# Recognition of ribonuclease HII by a helical minibinder

The target is ribonuclease HII from Thermotogota.

Target sequence: MFRFDDFFRDTFGKITGIDEAGRGSLAGPVVAAAVILENSSIPVRDSKELNFSEREDIFQQIVSTSKVGIGLATPEEIDVFNIFQATRLAMNRALENLGDREAYPLIDGKNLRLSRQGSCVIKGDAKSASIAAASIVAKVIRDRIMISYHKVFPVYMFYKNKGYATAEHKKFLCEYGPTVIHRLTYEPVLSAIRKRGSLNFKITEISLRRFESINKKLGRREKLTDI

Starting binder sequence: SKKKREENLDNIFEVIGKALLKQFFGPSDPVIEYFKDDEDKKEIADELIEEEFKDTVDVFKFLKKLLSGEEVSSEDVIKYFKELAKEL

Predicted starting complex, target first:
Amino acid sequence: MFRFDDFFRDTFGKITGIDEAGRGSLAGPVVAAAVILENSSIPVRDSKELNFSEREDIFQQIVSTSKVGIGLATPEEIDVFNIFQATRLAMNRALENLGDREAYPLIDGKNLRLSRQGSCVIKGDAKSASIAAASIVAKVIRDRIMISYHKVFPVYMFYKNKGYATAEHKKFLCEYGPTVIHRLTYEPVLSAIRKRGSLNFKITEISLRRFESINKKLGRREKLTDI
Amino acid sequence: SKKKREENLDNIFEVIGKALLKQFFGPSDPVIEYFKDDEDKKEIADELIEEEFKDTVDVFKFLKKLLSGEEVSSEDVIKYFKELAKEL
Repeated sequence: MFRFDDFFRDTFGKITGIDEAGRGSLAGPVVAAAVILENSSIPVRDSKELNFSEREDIFQQIVSTSKVGIGLATPEEIDVFNIFQATRLAMNRALENLGDREAYPLIDGKNLRLSRQGSCVIKGDAKSASIAAASIVAKVIRDRIMISYHKVFPVYMFYKNKGYATAEHKKFLCEYGPTVIHRLTYEPVLSAIRKRGSLNFKITEISLRRFESINKKLGRREKLTDI
Repeated sequence: SKKKREENLDNIFEVIGKALLKQFFGPSDPVIEYFKDDEDKKEIADELIEEEFKDTVDVFKFLKKLLSGEEVSSEDVIKYFKELAKEL
């Protein structure tokens, strides 16, 4: 994994790995991370092969030794821009927050063009140490966000499903309706709203006013409370 | 290093905190901001951020607890949003 990165370092100089978490989730943000690895002894692996304890340990080593930037795209931004463009937005925000304008991006995936010239690497989290590190950071941070949302919205069991479309999550959507953090353009969420005939947000009055203001500015025809 | 870890985590929590506050309390118009000139986008974003952060030293402390995985009750979260609502 570090040898893969050495090829790009020899060609482009300093590099940053970029990856995201949460594209397929029904709720919560997409989180992107940009990482400049400065320590080649960190035991980075494909984040899918790590258990919770291993991922946490590697995350602590990354943030102790590396430059890290993160960026988020909110559910509203995902609904407005679509998931592909919202992912690019999160990645560009991660690059900006990295605070290093010289690092050459290695981006997990394909056909992703960011504000800075870089290279897309298909299955990059399995090939590139820098992308694997970014994948770990994005995953750890997104999981913590979703566990925090579970404390706000406990009936959806976000601590377990992290907002993904499990059979149980879809059942909860039908029974309790979506929350303000659900991605309203995702079919399971939209289908649940239509079956219920209403939105059942348990949010503050200010959050409701903010959502209505955002929808009005974006030219949406329906108020969230009228569905 | 310990210092580097603290710097990274503080930056991460600040980014997350601002993003979560915008999601609940601040309008974001990513379509308009994408097509606007950088000065307009910066000015609007700065005004919204200042407005949402003006009374909330405890907002950052609460968000840090929430995102770090410290124990936070549903009542504490609701109380936090209700207190912020009274300020608006």

Every structure here is a prediction, and every binding outcome is inferred from those structures rather than measured.

## Central positions on the binder's first two helices

Step 1 puts glutamate in place of the binder's Phe62, and predicted binding is greatly improved. The phenylalanine, on the second helix, has no steady partner, whereas glutamate lies against target Ser148 and forms a salt bridge with target Lys151. The binder also shifts, bringing its Asp55 onto target Val152 and its Val59 onto target Ser148 and Tyr149, so the gain may reflect a better seating of the whole helix. This variant becomes the reference, the design on which further mutations are made and judged.

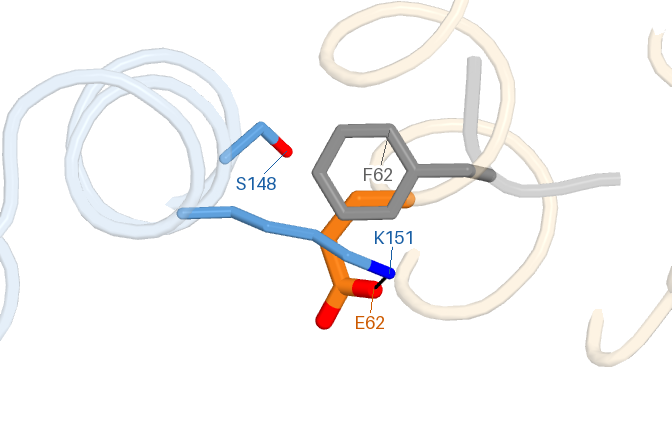
Glutamate in place of Phe62 beside target Ser148 and Lys151, with the old binder laid onto the new pose; the old side chain is gray, the new one orange and the target blue. The close-ups each come from a single predicted structure, whose polar contacts are dashed; only those that persist from model to model count as bonds in the text.

Step 2 combines aspartate in place of Ile12 with glutamine in place of Lys22, and comes out far behind in the prediction. No reliable binding position emerges. In the reference, Ile12 rests on target Ile70 and Ile141, while Lys22 lies near the like charge of target Arg93. Burying a carboxylate against isoleucines is the likelier problem, though the mutations are not tested separately.

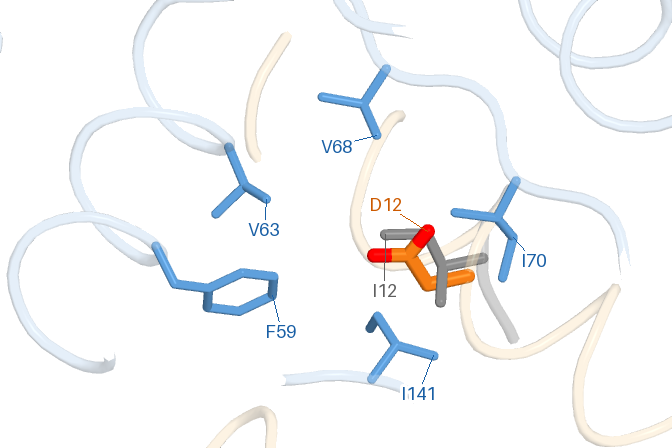
Aspartate in place of Ile12, laid onto the earlier pose among target Phe59, Val63, Val68, Ile70 and Ile141.

With phenylalanine in place of Ile12 and methionine in place of Glu62, step 3 sharply reduces predicted binding. Again the complex cannot be modelled with confidence. The ring may be too bulky beside target Ile70 and Ile141, and methionine has no charge to pair with target Lys151; either could be responsible.

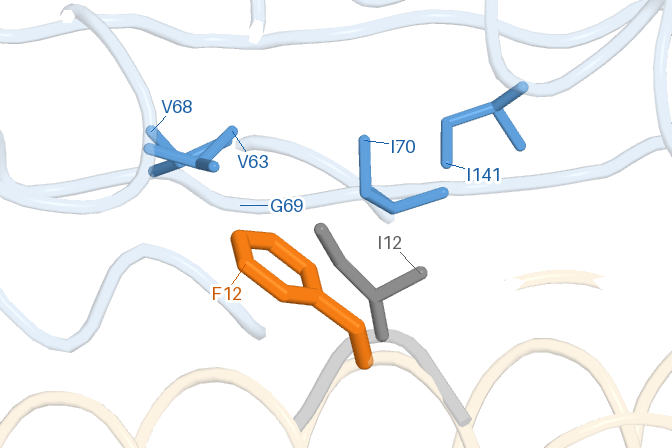
Phenylalanine in place of Ile12, with target Val63, Val68, Ile70 and Ile141.

## The binder's N-terminus and second helix

Step 4 introduces arginine in place of Lys4 and isoleucine in place of Thr56, leaving predicted binding essentially unchanged. Arginine preserves the salt bridge to target Glu38 and adds a hydrogen bond to the backbone of target Ser66. Position 56 has no steady contact in either form. Neither mutation is kept.

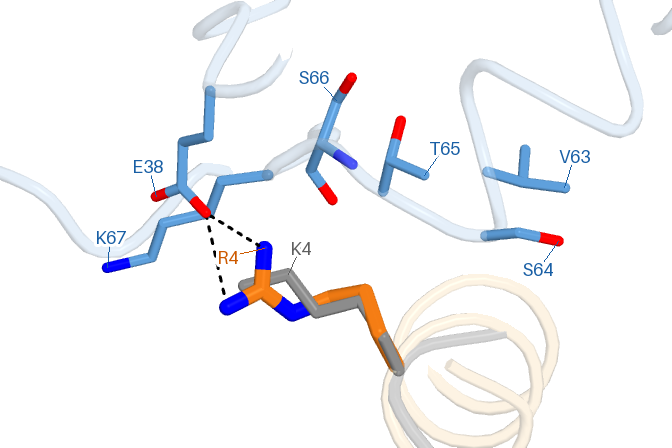
Arginine in place of Lys4, with target Glu38 and Val63 through Lys67.

In step 5, valine in place of Leu20 and lysine in place of Leu67 put the variant far behind in the prediction. The shorter valine only grazes target Tyr149, and lysine gives up leucine's contacts with target Phe59, Ile141 and Arg144. The binder shifts, and its Glu62 parts from target Lys151. A positive charge probably suits this arginine-edged hydrophobic patch poorly, although valine may contribute.

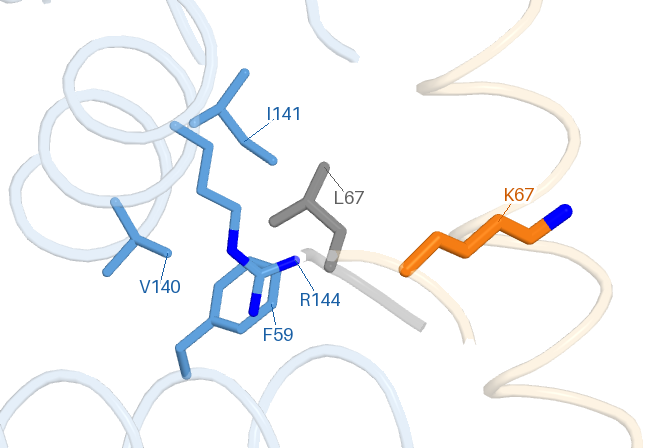
Lysine in place of Leu67, with target Phe59, Val140, Ile141 and Arg144.

Step 6 tests arginine in place of Lys4 alone, and the prediction is level with the reference. The extra hydrogen bond to target Ser66 returns without evident benefit, so lysine stays.

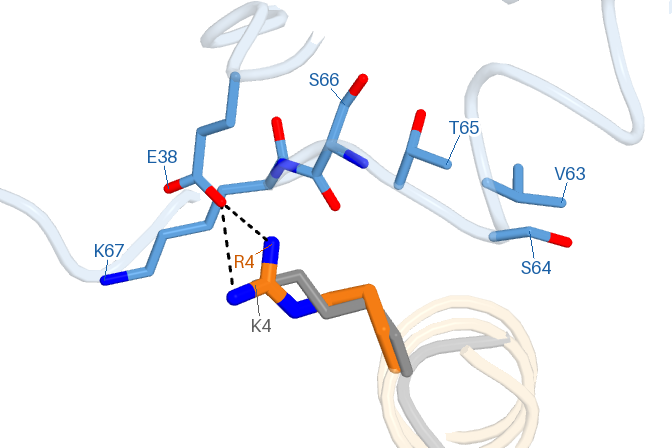
Arginine in place of Lys4, beside target Glu38, Ser64, Thr65 and Ser66.

Step 7 has lysine in place of Glu62 and glutamate in place of Leu63; predicted binding is greatly reduced. Position 62 loses target Ser148 and Lys151, as expected when like charges meet. Glu63 forms a salt bridge with target Arg144, but sacrifices leucine's packing against target Ile145, and the binder moves. The new ion pair apparently cannot repay the combined losses.

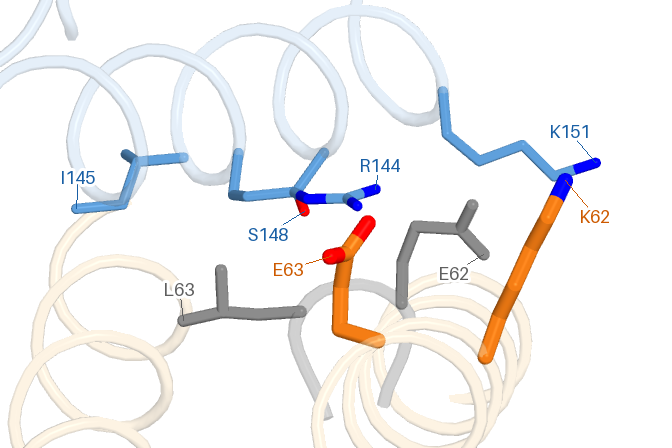
Glutamate in place of Leu63 and lysine in place of Glu62, with target Arg144, Ile145, Ser148 and Lys151.

Isoleucine in place of Lys4 and glutamate in place of Lys79, in step 8, make no appreciable difference to predicted binding. Isoleucine still touches target Ser64 and Thr65 but cannot pair with target Glu38, suggesting that this salt bridge is dispensable. Position 79, on the third helix, remains out of steady contact. The reference stands.

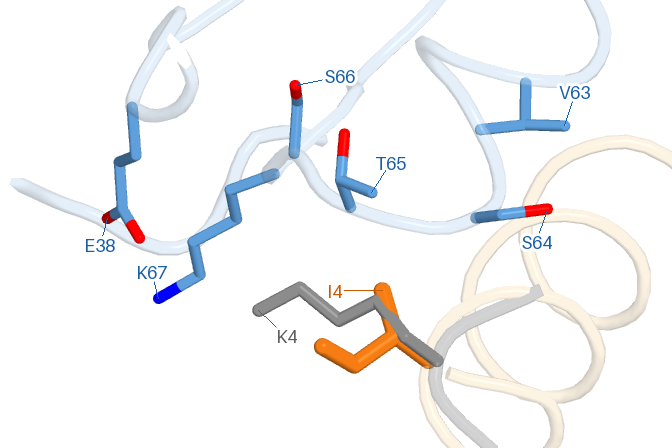
Isoleucine in place of Lys4, with target Glu38 and Val63 through Lys67.

## Around the target's Val180, Arg209 and Arg144

Step 9 brings arginine in place of Pro27 and isoleucine in place of Val31, and comes out ahead in the prediction. Neither old residue engages the target steadily in the reference. Now Arg27 reaches target Val180 and Ile31 meets target Ile206, while binder Tyr34 and Phe35 gain target Arg209 and Glu205, respectively. Longer side chains may help, as may removing a proline from a helix. Both mutations enter the reference.

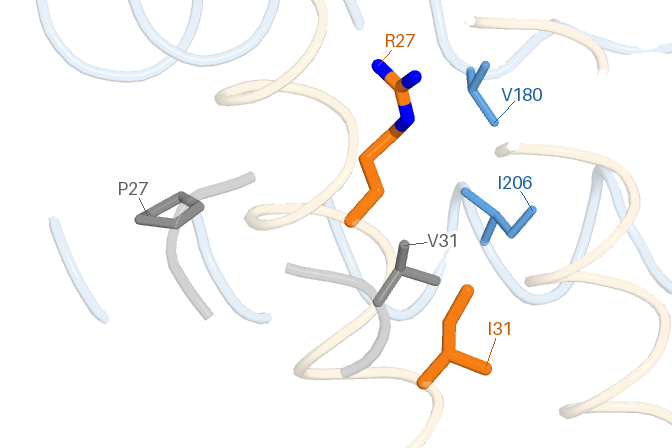
Arginine in place of Pro27 and isoleucine in place of Val31, with target Val180 and Ile206 and the old binder laid onto the new pose.

Step 10 pairs histidine in place of Tyr34 with lysine in place of Leu63, and falls far behind in the prediction. Histidine loses target Arg209, lysine loses target Arg144, Ile145 and Ser148, and the binder is displaced. Both variants with a charge at position 63 have thus fared badly, which suggests a need for a nonpolar residue, though each carries a second mutation.

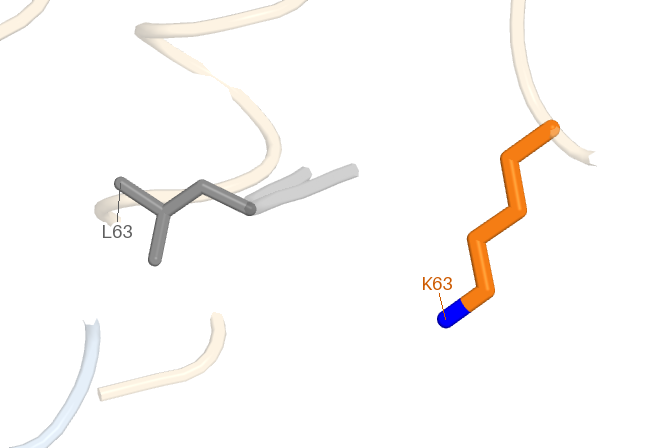
Lysine in place of Leu63, with the old binder laid onto the new pose and no target residue near enough to draw.

With phenylalanine in place of Leu63 and histidine in place of Leu67, step 11 leaves predicted binding about the same. Phenylalanine retains leucine's contacts and adds target Ile141. Histidine trades packing against target Phe59 and Arg144 for a hydrogen bond to that arginine, while binder Leu9 picks up target Phe59. The patch seems to accept these rings, but neither is adopted.

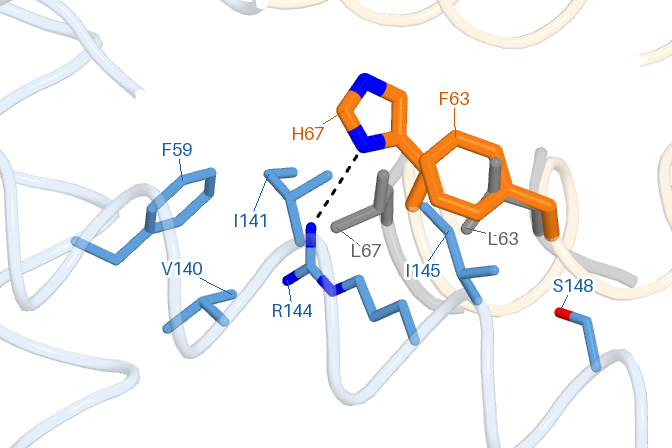
Phenylalanine in place of Leu63 and histidine in place of Leu67, with target Phe59, Ile141, Arg144, Ile145 and Ser148.

Step 12, lysine in place of Glu14 and valine in place of Glu52, comes out neither ahead nor behind in the prediction. Position 14 has no steady partner, and Glu52 merely brushes target Val180, so there is probably little to lose. That touch disappears, as does the contact of binder Phe35 with target Glu205. The reference is retained.

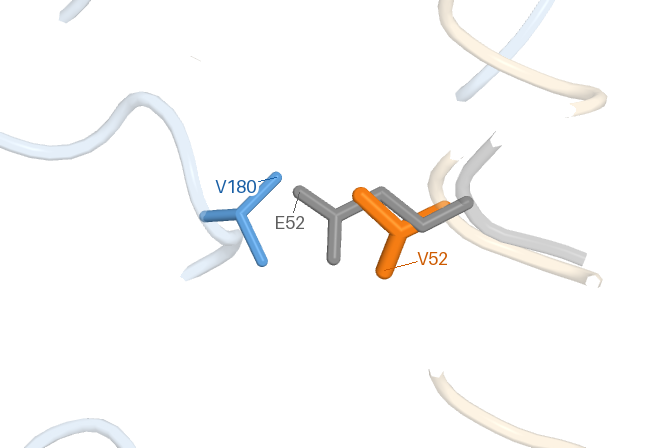
Valine in place of Glu52, with target Val180.

## Along the binder's first helix

In step 13, methionine in place of Arg5 leaves predicted binding much as it was. Methionine keeps the contacts with target Val63 and Ser64 but loses a hydrogen bond to target Gln60. The salt bridge from binder Glu62 to target Lys151 also lapses, hinting that this pair alone does not explain step 1. Arginine stays.

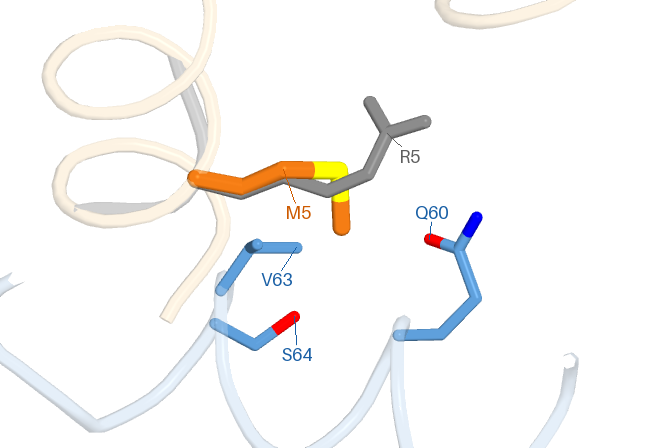
Methionine in place of Arg5, with target Gln60, Val63 and Ser64.

Step 14 sets serine in place of Ala19 and aspartate in place of Pro30, and predicted binding is improved. Serine sits against target Leu72 just as alanine does. Position 30, previously unengaged, gains a backbone hydrogen bond with target Arg209, which binder Glu33 now also touches. Exchanging a helical proline for an acid near arginine is the more plausible cause, but is not isolated. Both mutations pass into the reference.

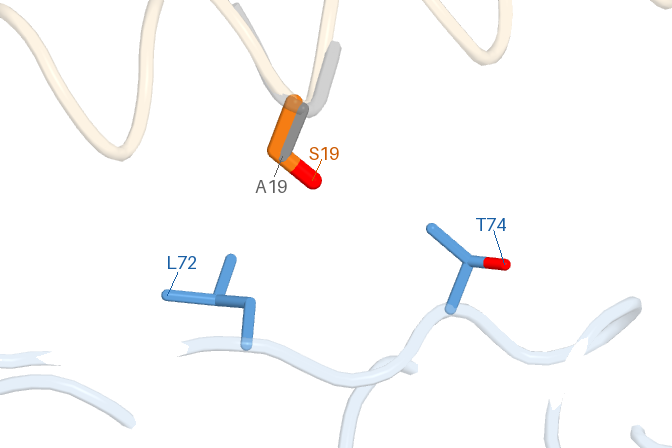
Serine in place of Ala19, with target Leu72 and Thr74.

Valine in place of Ile16, in step 15, draws level in the prediction. The smaller side chain loses target Ile70 but holds target Leu72 and Ile145, which appears sufficient. The reference keeps isoleucine.

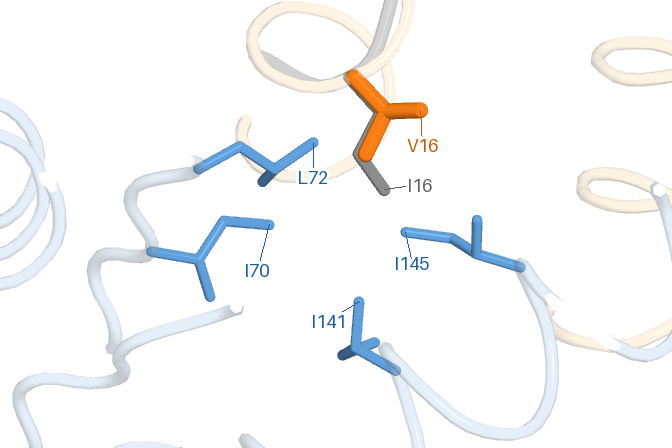
Valine in place of Ile16, with target Ile70, Leu72, Ile141 and Ile145.

Step 16 repeats methionine in place of Arg5 on the newer reference, and predicted binding is again about unchanged. The hydrogen bond to target Gln60 goes; elsewhere, binder Asp30 gains a salt bridge with target Arg210 as binder Glu33 leaves target Arg209. The mutation is not carried forward.

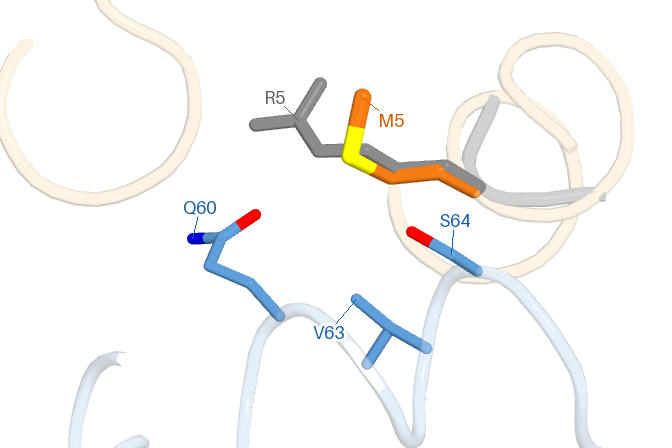
Methionine in place of Arg5, beside target Gln60, Val63 and Ser64.

## The interface as a whole

The best design is that of step 14, far ahead of the starting binder in the prediction and with a confidently modelled interface. It carries Ser19, Arg27, Asp30, Ile31 and Glu62.

Final binder sequence: SKKKREENLDNIFEVIGKSLLKQFFGRSDDIIEYFKDDEDKKEIADELIEEEFKDTVDVFKELKKLLSGEEVSSEDVIKYFKELAKEL

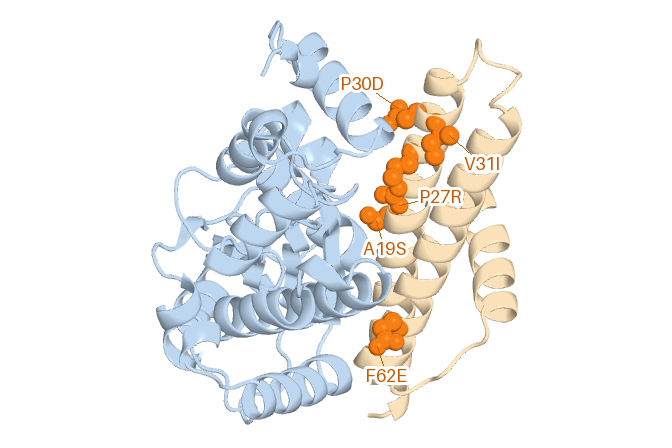
The final complex, with the target pale blue, the binder pale orange and side chains that differ from the start as orange spheres.

The predictions favor a hydrophobic center built from two binder helices. On the first, Ile12, Val15 and Ile16 cover the surface around target Ile70, Leu72, Ile141 and Ile145, with valine also tolerated at 16. On the second, Val59, Leu63, Leu66 and Leu67 follow the target helix from Ile141 to Val152; phenylalanine at 63 and histidine at 67 are accepted together.

Around this center, the predictions favor glutamate at binder position 62, facing target Lys151, the only gain traced to a single mutation. They also favor the paired mutations that remove the prolines at 27 and 30, placing binder Arg27, Asp30 and Ile31 against target Val180, Arg209 and Ile206. Binder positions 4 and 5 accept either basic or nonpolar side chains.

The changes to avoid are inferred from double mutations: a charge or a bulky ring at binder position 12, either charge at 63, lysine at 67, and methionine or lysine at 62. Shortening binder Leu20 or replacing Tyr34 also warrants caution.